Designing a minibinder against a thioredoxin

The target is the thiol reductase thioredoxin from Acidobacteriota.

Target sequence: MSLPRLSALVLAASAALSAQVPALDPAGLAQILKSGTWTVIEFGGPTCIPCKKMQPILADLQQHYGKRAQIRNFYVTEHLKEAREHKIMAMPTQVIFDPSGREVGRHVGFWEKGEFQAALAQAGLK

Starting binder sequence: QLEFVKVRRIDDDDAIFYFRDLDDGKYYRTRAKIYFEGDGVYILQVKYKGNWMEFIIPASEIEEEQ

A model of the two together, with the target as the first chain:
Amino acid sequence: MSLPRLSALVLAASAALSAQVPALDPAGLAQILKSGTWTVIEFGGPTCIPCKKMQPILADLQQHYGKRAQIRNFYVTEHLKEAREHKIMAMPTQVIFDPSGREVGRHVGFWEKGEFQAALAQAGLK
Amino acid sequence: QLEFVKVRRIDDDDAIFYFRDLDDGKYYRTRAKIYFEGDGVYILQVKYKGNWMEFIIPASEIEEEQ
């Protein structure tokens, strides 16, 4: 009698459930800024509490933008020299780079998703 | 956006964090918790205008006058 109509749970398999965007090392940071795409880097640390709160937001944004942007972590406490070169003095700090690798915006502290997306749109990433 | 000025340690867990708010150009100070000390840095937890932040301060920048 019952009709099995349904769809269910075919979601899955996507590895997207890690809920954390990749982290770059210094060579990866240098390379991604030359890649010709919008890049958003969160300079943070793996034990930083507001940085942990940012991780679901970064993952949502990466999924939203897809190939239009690359959103990545960079762990300051493991790479202090490179963090100083980008003038990072606090965690978290999000820096927006345009496709030419030029910094076009930055924010310090926890950044709510809606405000973050608005800043990206204002910088030109739609 | 904040510009670091200096940090003066008060005791094992607390410091005074001195900074300039670049939006208004004024200098402020606030109490901060020292949450990490190691590898030549301190990490201070600071709250300003409703937001928590963690500042990475080289140990050489900490003033510990008694």

All structures here are computer models, and every effect on binding is predicted from them, not measured.

Q: What happens when the starting binder takes the replacements Q1N, M53S, E54M and I56M together?

A: Predicted binding is about the same, and the starting design stays. In that design, the binder's fifth strand lays Met53 against target Val108 and Gly109, Glu54 against target Cys48, and Ile56 against target Val76 and Met91, while Gln1, in a loop, grazes target Arg106. The mutant cannot be placed reliably, so contacts do not explain the tie.

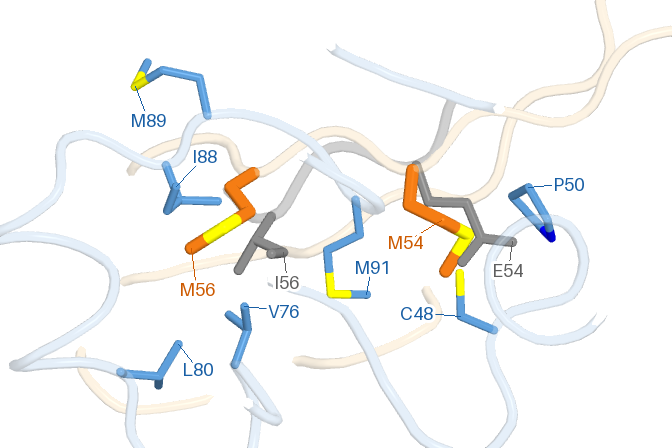
Replacements I56M and E54M near target Cys48, Val76 and Met91, with old side chains gray, new ones orange and target residues blue. Throughout, dashed lines are the polar contacts of just the one model drawn; the text counts only contacts that most of the models share.

Q: How does the combination of F4W, I43R, E54R and F55W fare?

A: It is a poorer predicted binder, with no dependable docked position. Originally, binder Phe4, Ile43, Glu54 and Phe55 rest on target Met89, Met91, Cys48 and Ala90, respectively. Larger rings and positive charges may suit these nonpolar partners badly, but no single replacement can be blamed.

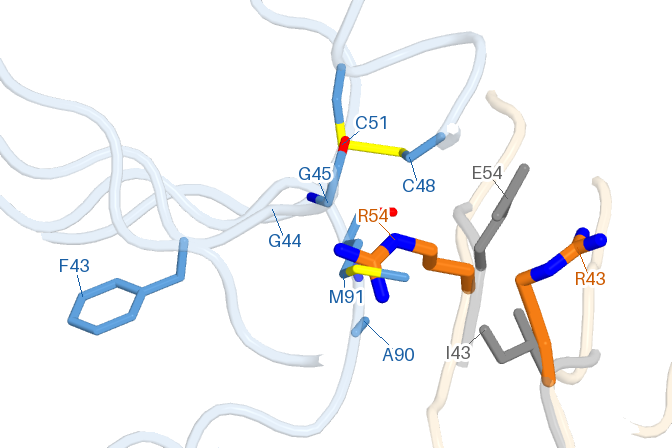
E54R and I43R laid onto the earlier design's pose, near target Cys48, Ala90 and Met91.

Q: What does I43K, in the binder's fourth strand, do by itself?

A: The replacement is predicted to be harmful. Binder Ile43 gives target Met91 a hydrocarbon surface to lie against, and lysine's charged tip is probably a poor substitute. Where this mutant would sit is uncertain.

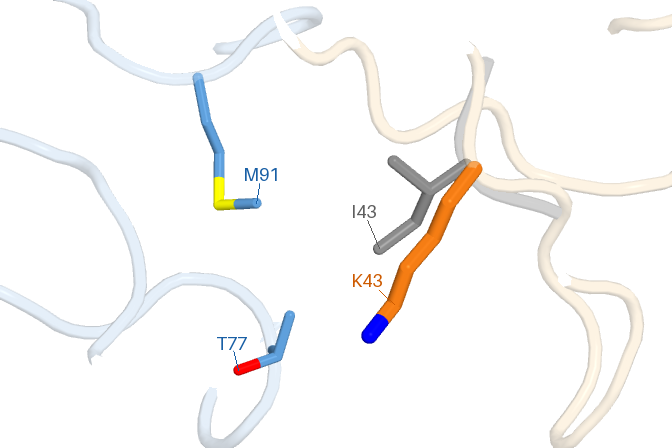
I43K beside target Thr77 and Met91.

Q: What comes of E54D, which shortens an acidic side chain in the fifth strand?

A: This mutant is a better predicted binder and becomes the best design so far. Like glutamate, binder Asp54 touches target Cys48 and forms a backbone-to-backbone hydrogen bond with target Met91, but it also packs against Met91. Elsewhere, binder Phe36 gains target Leu80 and binder Ile56 gains target Ile88 and Met89, while binder Phe4 leaves Met89. Since the charge is unchanged, the shorter side chain may simply let the strand settle more snugly.

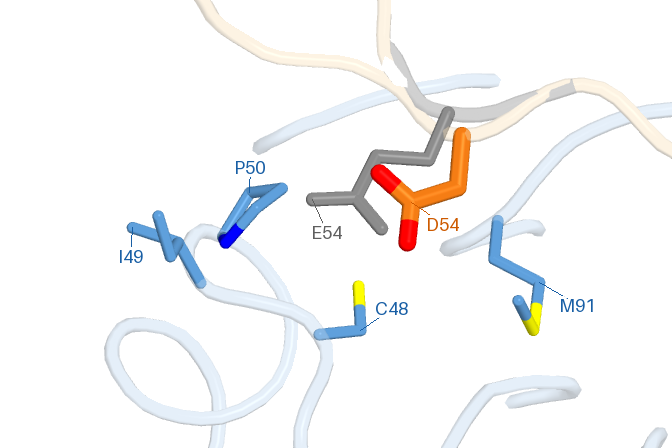
E54D with target Cys48, Ile49, Pro50 and Met91.

Q: With Asp54 carried forward in the binder, what is the effect of V41T in its fourth strand?

A: The result is a poorer predicted binder. Threonine keeps valine's contact with target Leu80 and adds a hydrogen bond to target Arg84. However, binder Phe36 and Asp39 both lose Leu80, and binder Ile43 loses target Met91. The new polar bond apparently does not repay the lost packing.

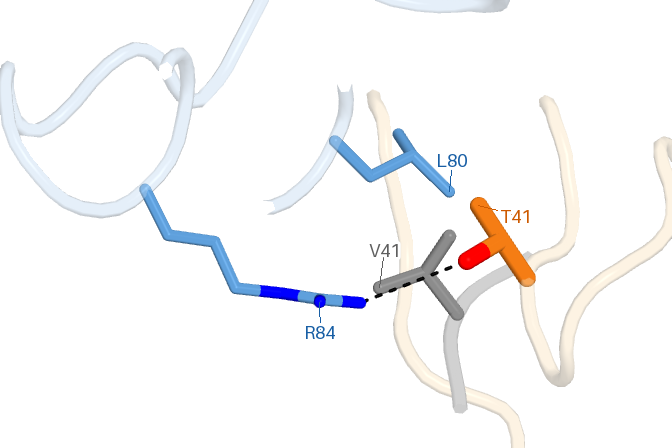
V41T next to target Leu80 and Arg84.

Q: How does D54T compare with the best design so far?

A: It is predicted to be harmful. Binder Thr54 retains the backbone hydrogen bond and packing with target Met91 but gives up target Cys48. Binder Tyr35 gains a hydrogen bond to target Thr47 and a contact with Met91, seemingly too little to compensate.

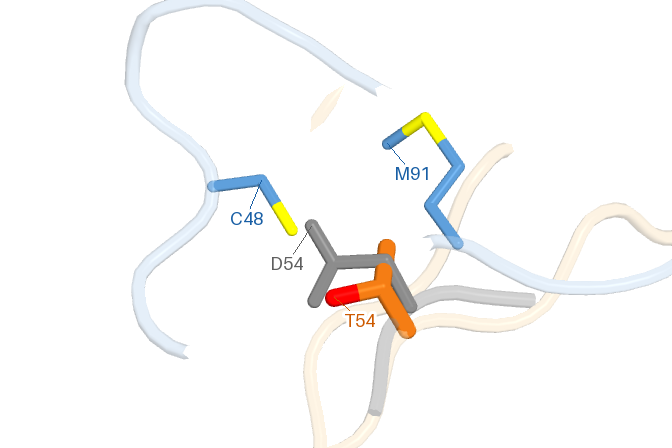
D54T with target Cys48 and Met91.

Q: What if Y35F removes a hydroxyl group from the binder's third strand?

A: That makes a poorer predicted binder. Binder Tyr35 only brushes target Thr47 and Met91, and phenylalanine keeps just the light touch on Thr47. The hydroxyl may be useful near that polar residue, though such faint contacts explain little.

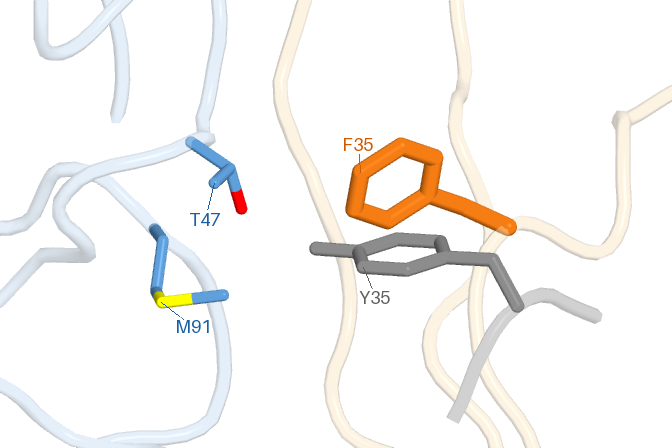
Y35F near target Thr47 and Met91.

Q: What follows when D54G takes away a side chain altogether?

A: Glycine is predicted to be harmful here. The backbone hydrogen bond to target Met91 survives, but aspartate's packing against target Cys48 and Met91 is gone, and glycine may also loosen the strand. Binder Tyr35 again picks up target Thr47 and Met91 without rescuing the mutant.

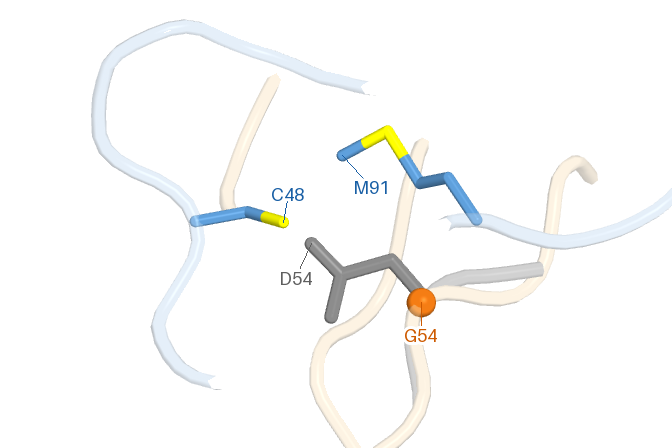
D54G beside target Cys48 and Met91.

Q: How does the binder respond to I56V, one carbon smaller, in the fifth strand?

A: It becomes a poorer predicted binder. In the best design so far, binder Ile56 nestles among target Val76, Ile88, Met89 and Ala90. Valine keeps only the packing and backbone hydrogen bond with Met89, which suggests it is too short to span this nonpolar patch.

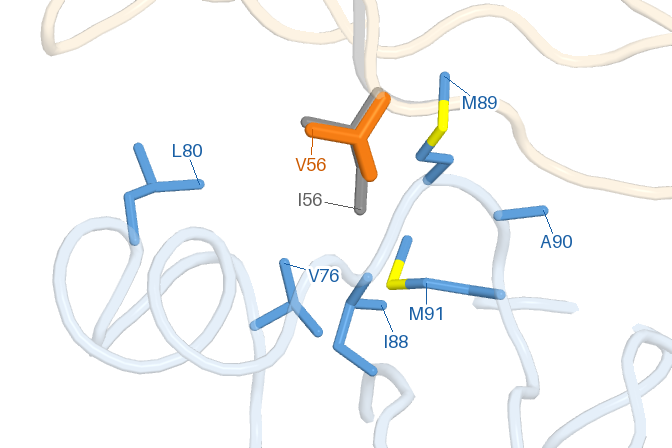
I56V among target Val76, Ile88, Met89 and Ala90.

Q: What about Y35L, which trades an aromatic ring for a branched chain?

A: The trade is predicted to be harmful. Binder Leu35 lacks even tyrosine's light contacts with the target. Binder Phe36 and Asp39 also come off target Leu80, and binder Ile56 off target Ile88, so the tyrosine may help position other parts of the interface.

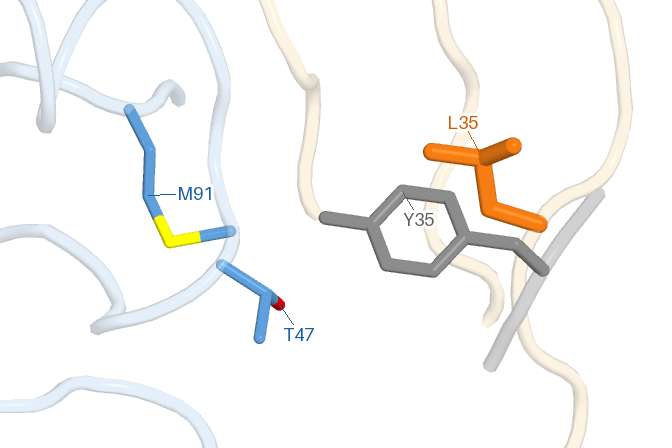
Y35L with target Thr47 and Met91.

Q: What does I56D do to predicted binding?

A: This mutant is a far poorer predicted binder, and the model finds no convincing placement for it. Aspartate would bring a negative charge where isoleucine meets target Val76, Ile88, Met89 and Ala90. Stripping water from a charge without giving it a partner is costly, which is the likely reason.

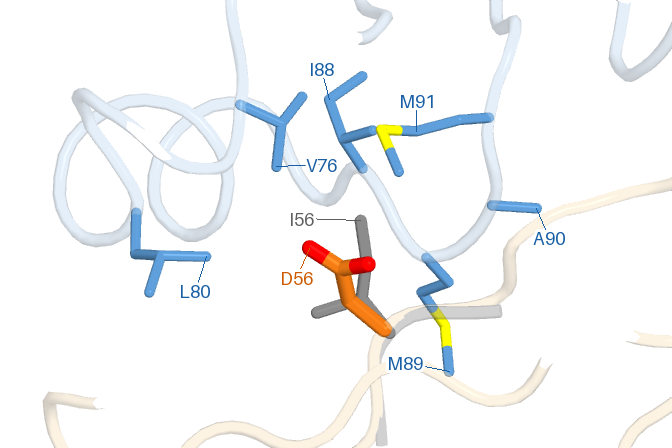
I56D laid onto the earlier design's pose, near target Val76, Ile88, Met89 and Ala90.

Q: And what of I56H at the same position?

A: Histidine is predicted to be very harmful too, again with no trustworthy complex to inspect. Its flat, polar ring presumably matches the greasy patch around target Val76 much less well than isoleucine's hydrocarbon does.

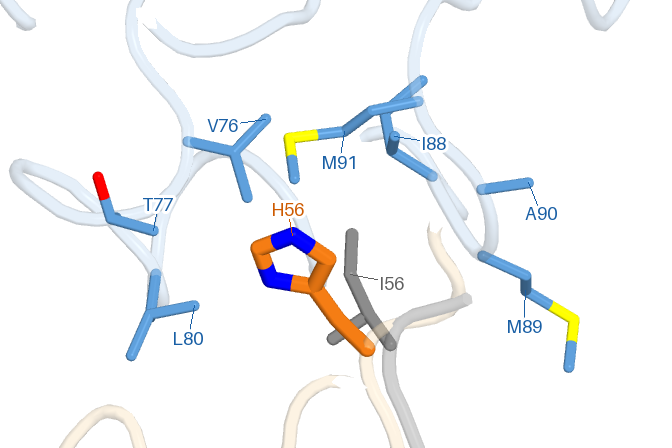
I56H laid onto the earlier design's pose, with target Val76, Ile88, Met89 and Met91.

Q: Where does F36L, in the third strand, leave the design?

A: It gives a poorer predicted binder. Binder Phe36 lies against the target's helical residues Thr77 and Leu80, whereas leucine holds no lasting contact. Binder Asp39 also loses Leu80, and binder Ile56 loses target Ile88. Being nonpolar seems insufficient here without the ring's reach and breadth.

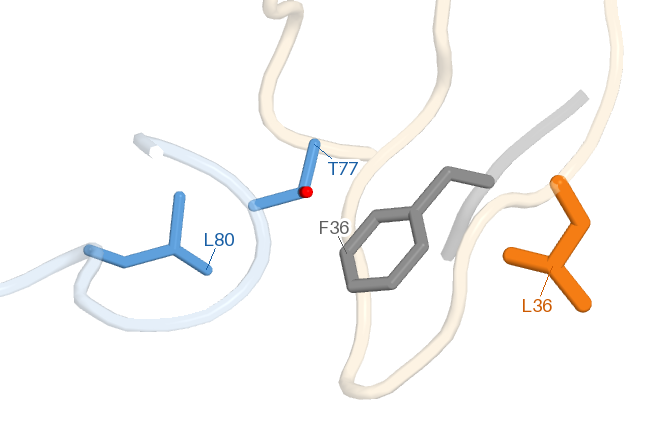
F36L beside target Thr77 and Leu80.

Q: What is the joint effect of V41G, M53W, D54V and F55W?

A: Together they make a much poorer predicted binder whose position on the target is unresolved. The binder loses the Val41 side chain that met target Leu80 and the aspartate that met target Cys48 and Met91. Bulky tryptophans replace the residues that faced target Val108, Gly109 and Ala90. Both gaps and crowding could contribute, and their shares cannot be separated.

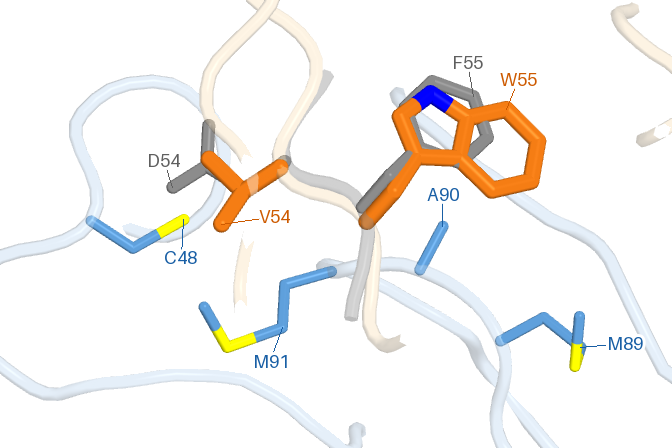
D54V and F55W near target Cys48, Met89, Ala90 and Met91.

Q: How does Y35Q, with its flexible polar side chain, turn out?

A: It is predicted to be harmful. Binder Gln35 does not maintain tyrosine's glancing contacts with target Thr47 and Met91. Phenylalanine, leucine and glutamine all fall short, suggesting that ring and hydroxyl both matter, though the contacts do not show clearly why.

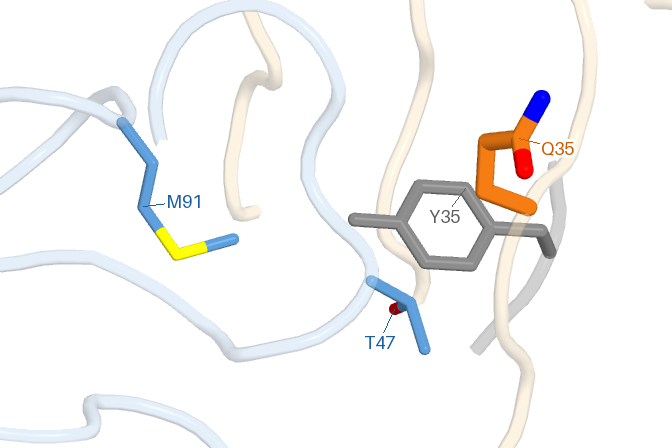
Y35Q near target Thr47 and Met91.

Q: What happens with I43S in the fourth strand?

A: The mutant is a poorer predicted binder. Serine only skims target Met91, where isoleucine packed against it, and the contacts of binder Phe36 with target Leu80 and binder Ile56 with target Ile88 disappear. Binder Asn51 gains hydrogen bonds to the backbone of target Val108 and Phe110 and touches target Gly109, but this seems not to make up the difference. As with lysine, the result points to a need for nonpolar bulk.

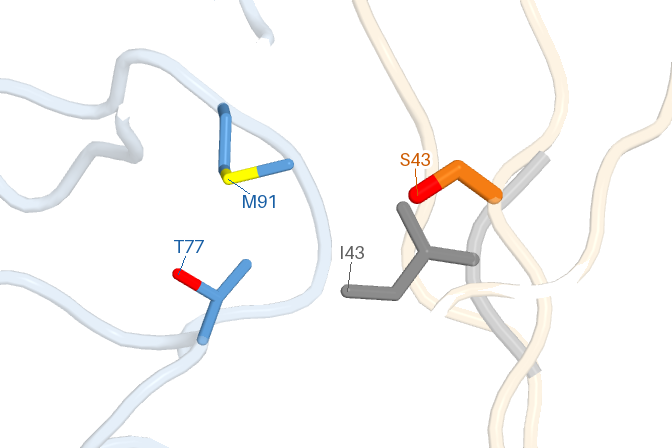
I43S with target Thr77 and Met91.

Q: What results from putting proline into the fifth strand with D54P?

A: Proline is predicted to be very harmful, and no reliable bound arrangement emerges. Binder Asp54 pairs its backbone with that of target Met91. Proline has no amide hydrogen to donate and tends to distort strands, so it probably disrupts this pairing.

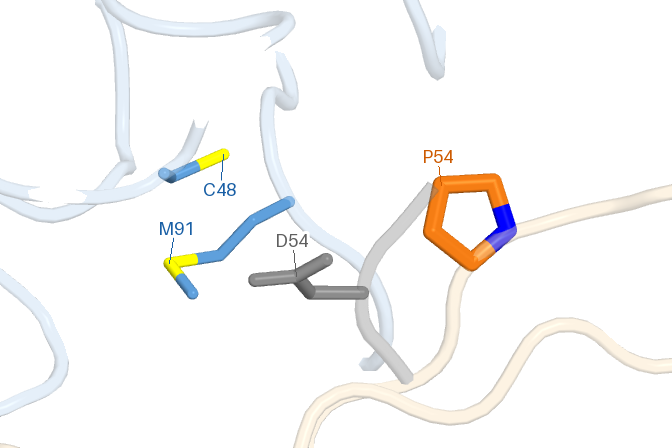
D54P next to target Cys48 and Met91.

Q: What does I56L achieve by moving the branch in a side chain?

A: The replacement is predicted to be helpful, and it joins E54D in the best design so far. Binder Leu56 keeps target Val76, Met89 and Ala90, along with the backbone hydrogen bond to Met89, and exchanges target Ile88 for Met91. Binder Asp39 adds a backbone hydrogen bond to target Arg84, and binder Met53 reaches target Ala90. Leucine and isoleucine are equal in size, so shape is the likely explanation.

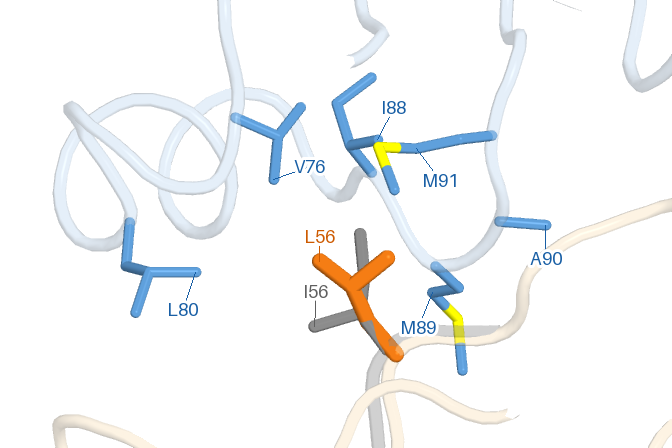
I56L among target Val76, Ile88, Met89, Ala90 and Met91.

Q: How does that design fare with F4P, R29A, T30V and G38K added?

A: It is a better predicted binder, and all four replacements are kept. In the third strand, binder Lys38 packs against target Leu80, which glycine scarcely reached, perhaps using the hydrocarbon stretch of its side chain. Binder positions 4, 29 and 30 have no persistent target contact before or after. Binder Asp39 loses its bond to target Arg84, and binder Leu56 loses target Met91. The lysine contact is a plausible contributor, but G38K is not tested alone and cannot take the credit.

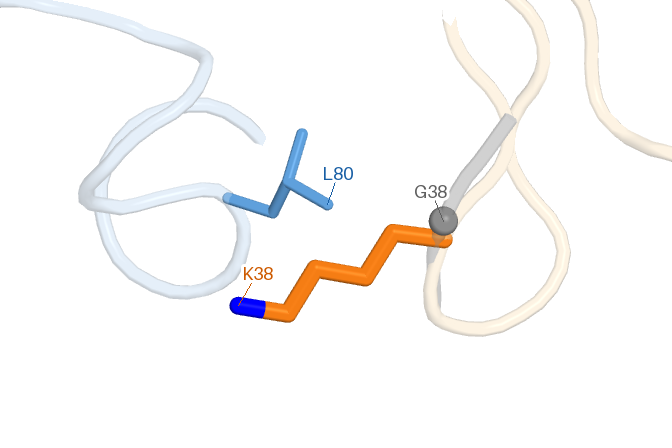
G38K beside target Leu80.

The overall best design carries F4P, R29A, T30V, G38K, E54D and I56L. It is a far better predicted binder than the start, and its interface is modelled with confidence.

Final binder sequence: QLEPVKVRRIDDDDAIFYFRDLDDGKYYAVRAKIYFEKDGVYILQVKYKGNWMDFLIPASEIEEEQ

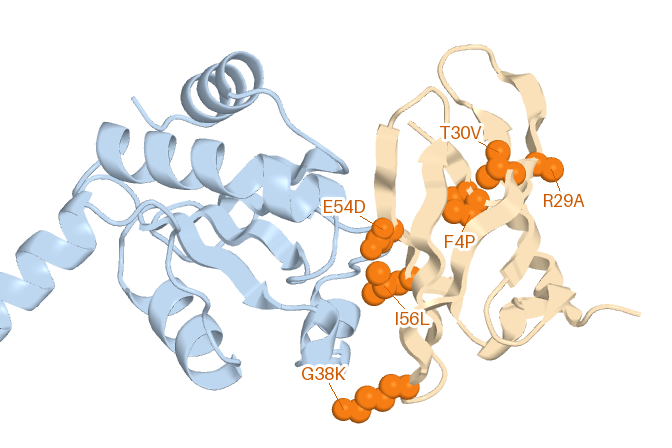
The whole final complex, with the target pale blue, the binder pale orange and side chains that differ from the start as orange spheres.

For this target, the predictions favor a binder strand that hydrogen bonds to the backbone of target Met89 and Met91, surrounded by mostly nonpolar packing. At binder position 54, aspartate does best, touching both target Cys48 and Met91. Position 56 prefers leucine, ahead of isoleucine and then valine, against target Val76, Met89 and Ala90. Along the same strand, binder Trp52 covers target Ile49 and Pro50, binder Met53 meets target Ala90 and Val108, and binder Phe55 meets Ala90, although none of these three is varied alone.

On the binder's other strands, the predictions favor nonpolar Ile43 against target Met91, aromatic Phe36 against target Thr77 and Leu80, and keeping Tyr35 and Val41. Binder Lys38, against target Leu80, is supported only as part of a group. The models argue most strongly against proline at position 54 and aspartate or histidine at position 56. They also disfavor glycine or threonine at 54, polar residues at 43, and new hydrogen bonds that come at the expense of existing packing.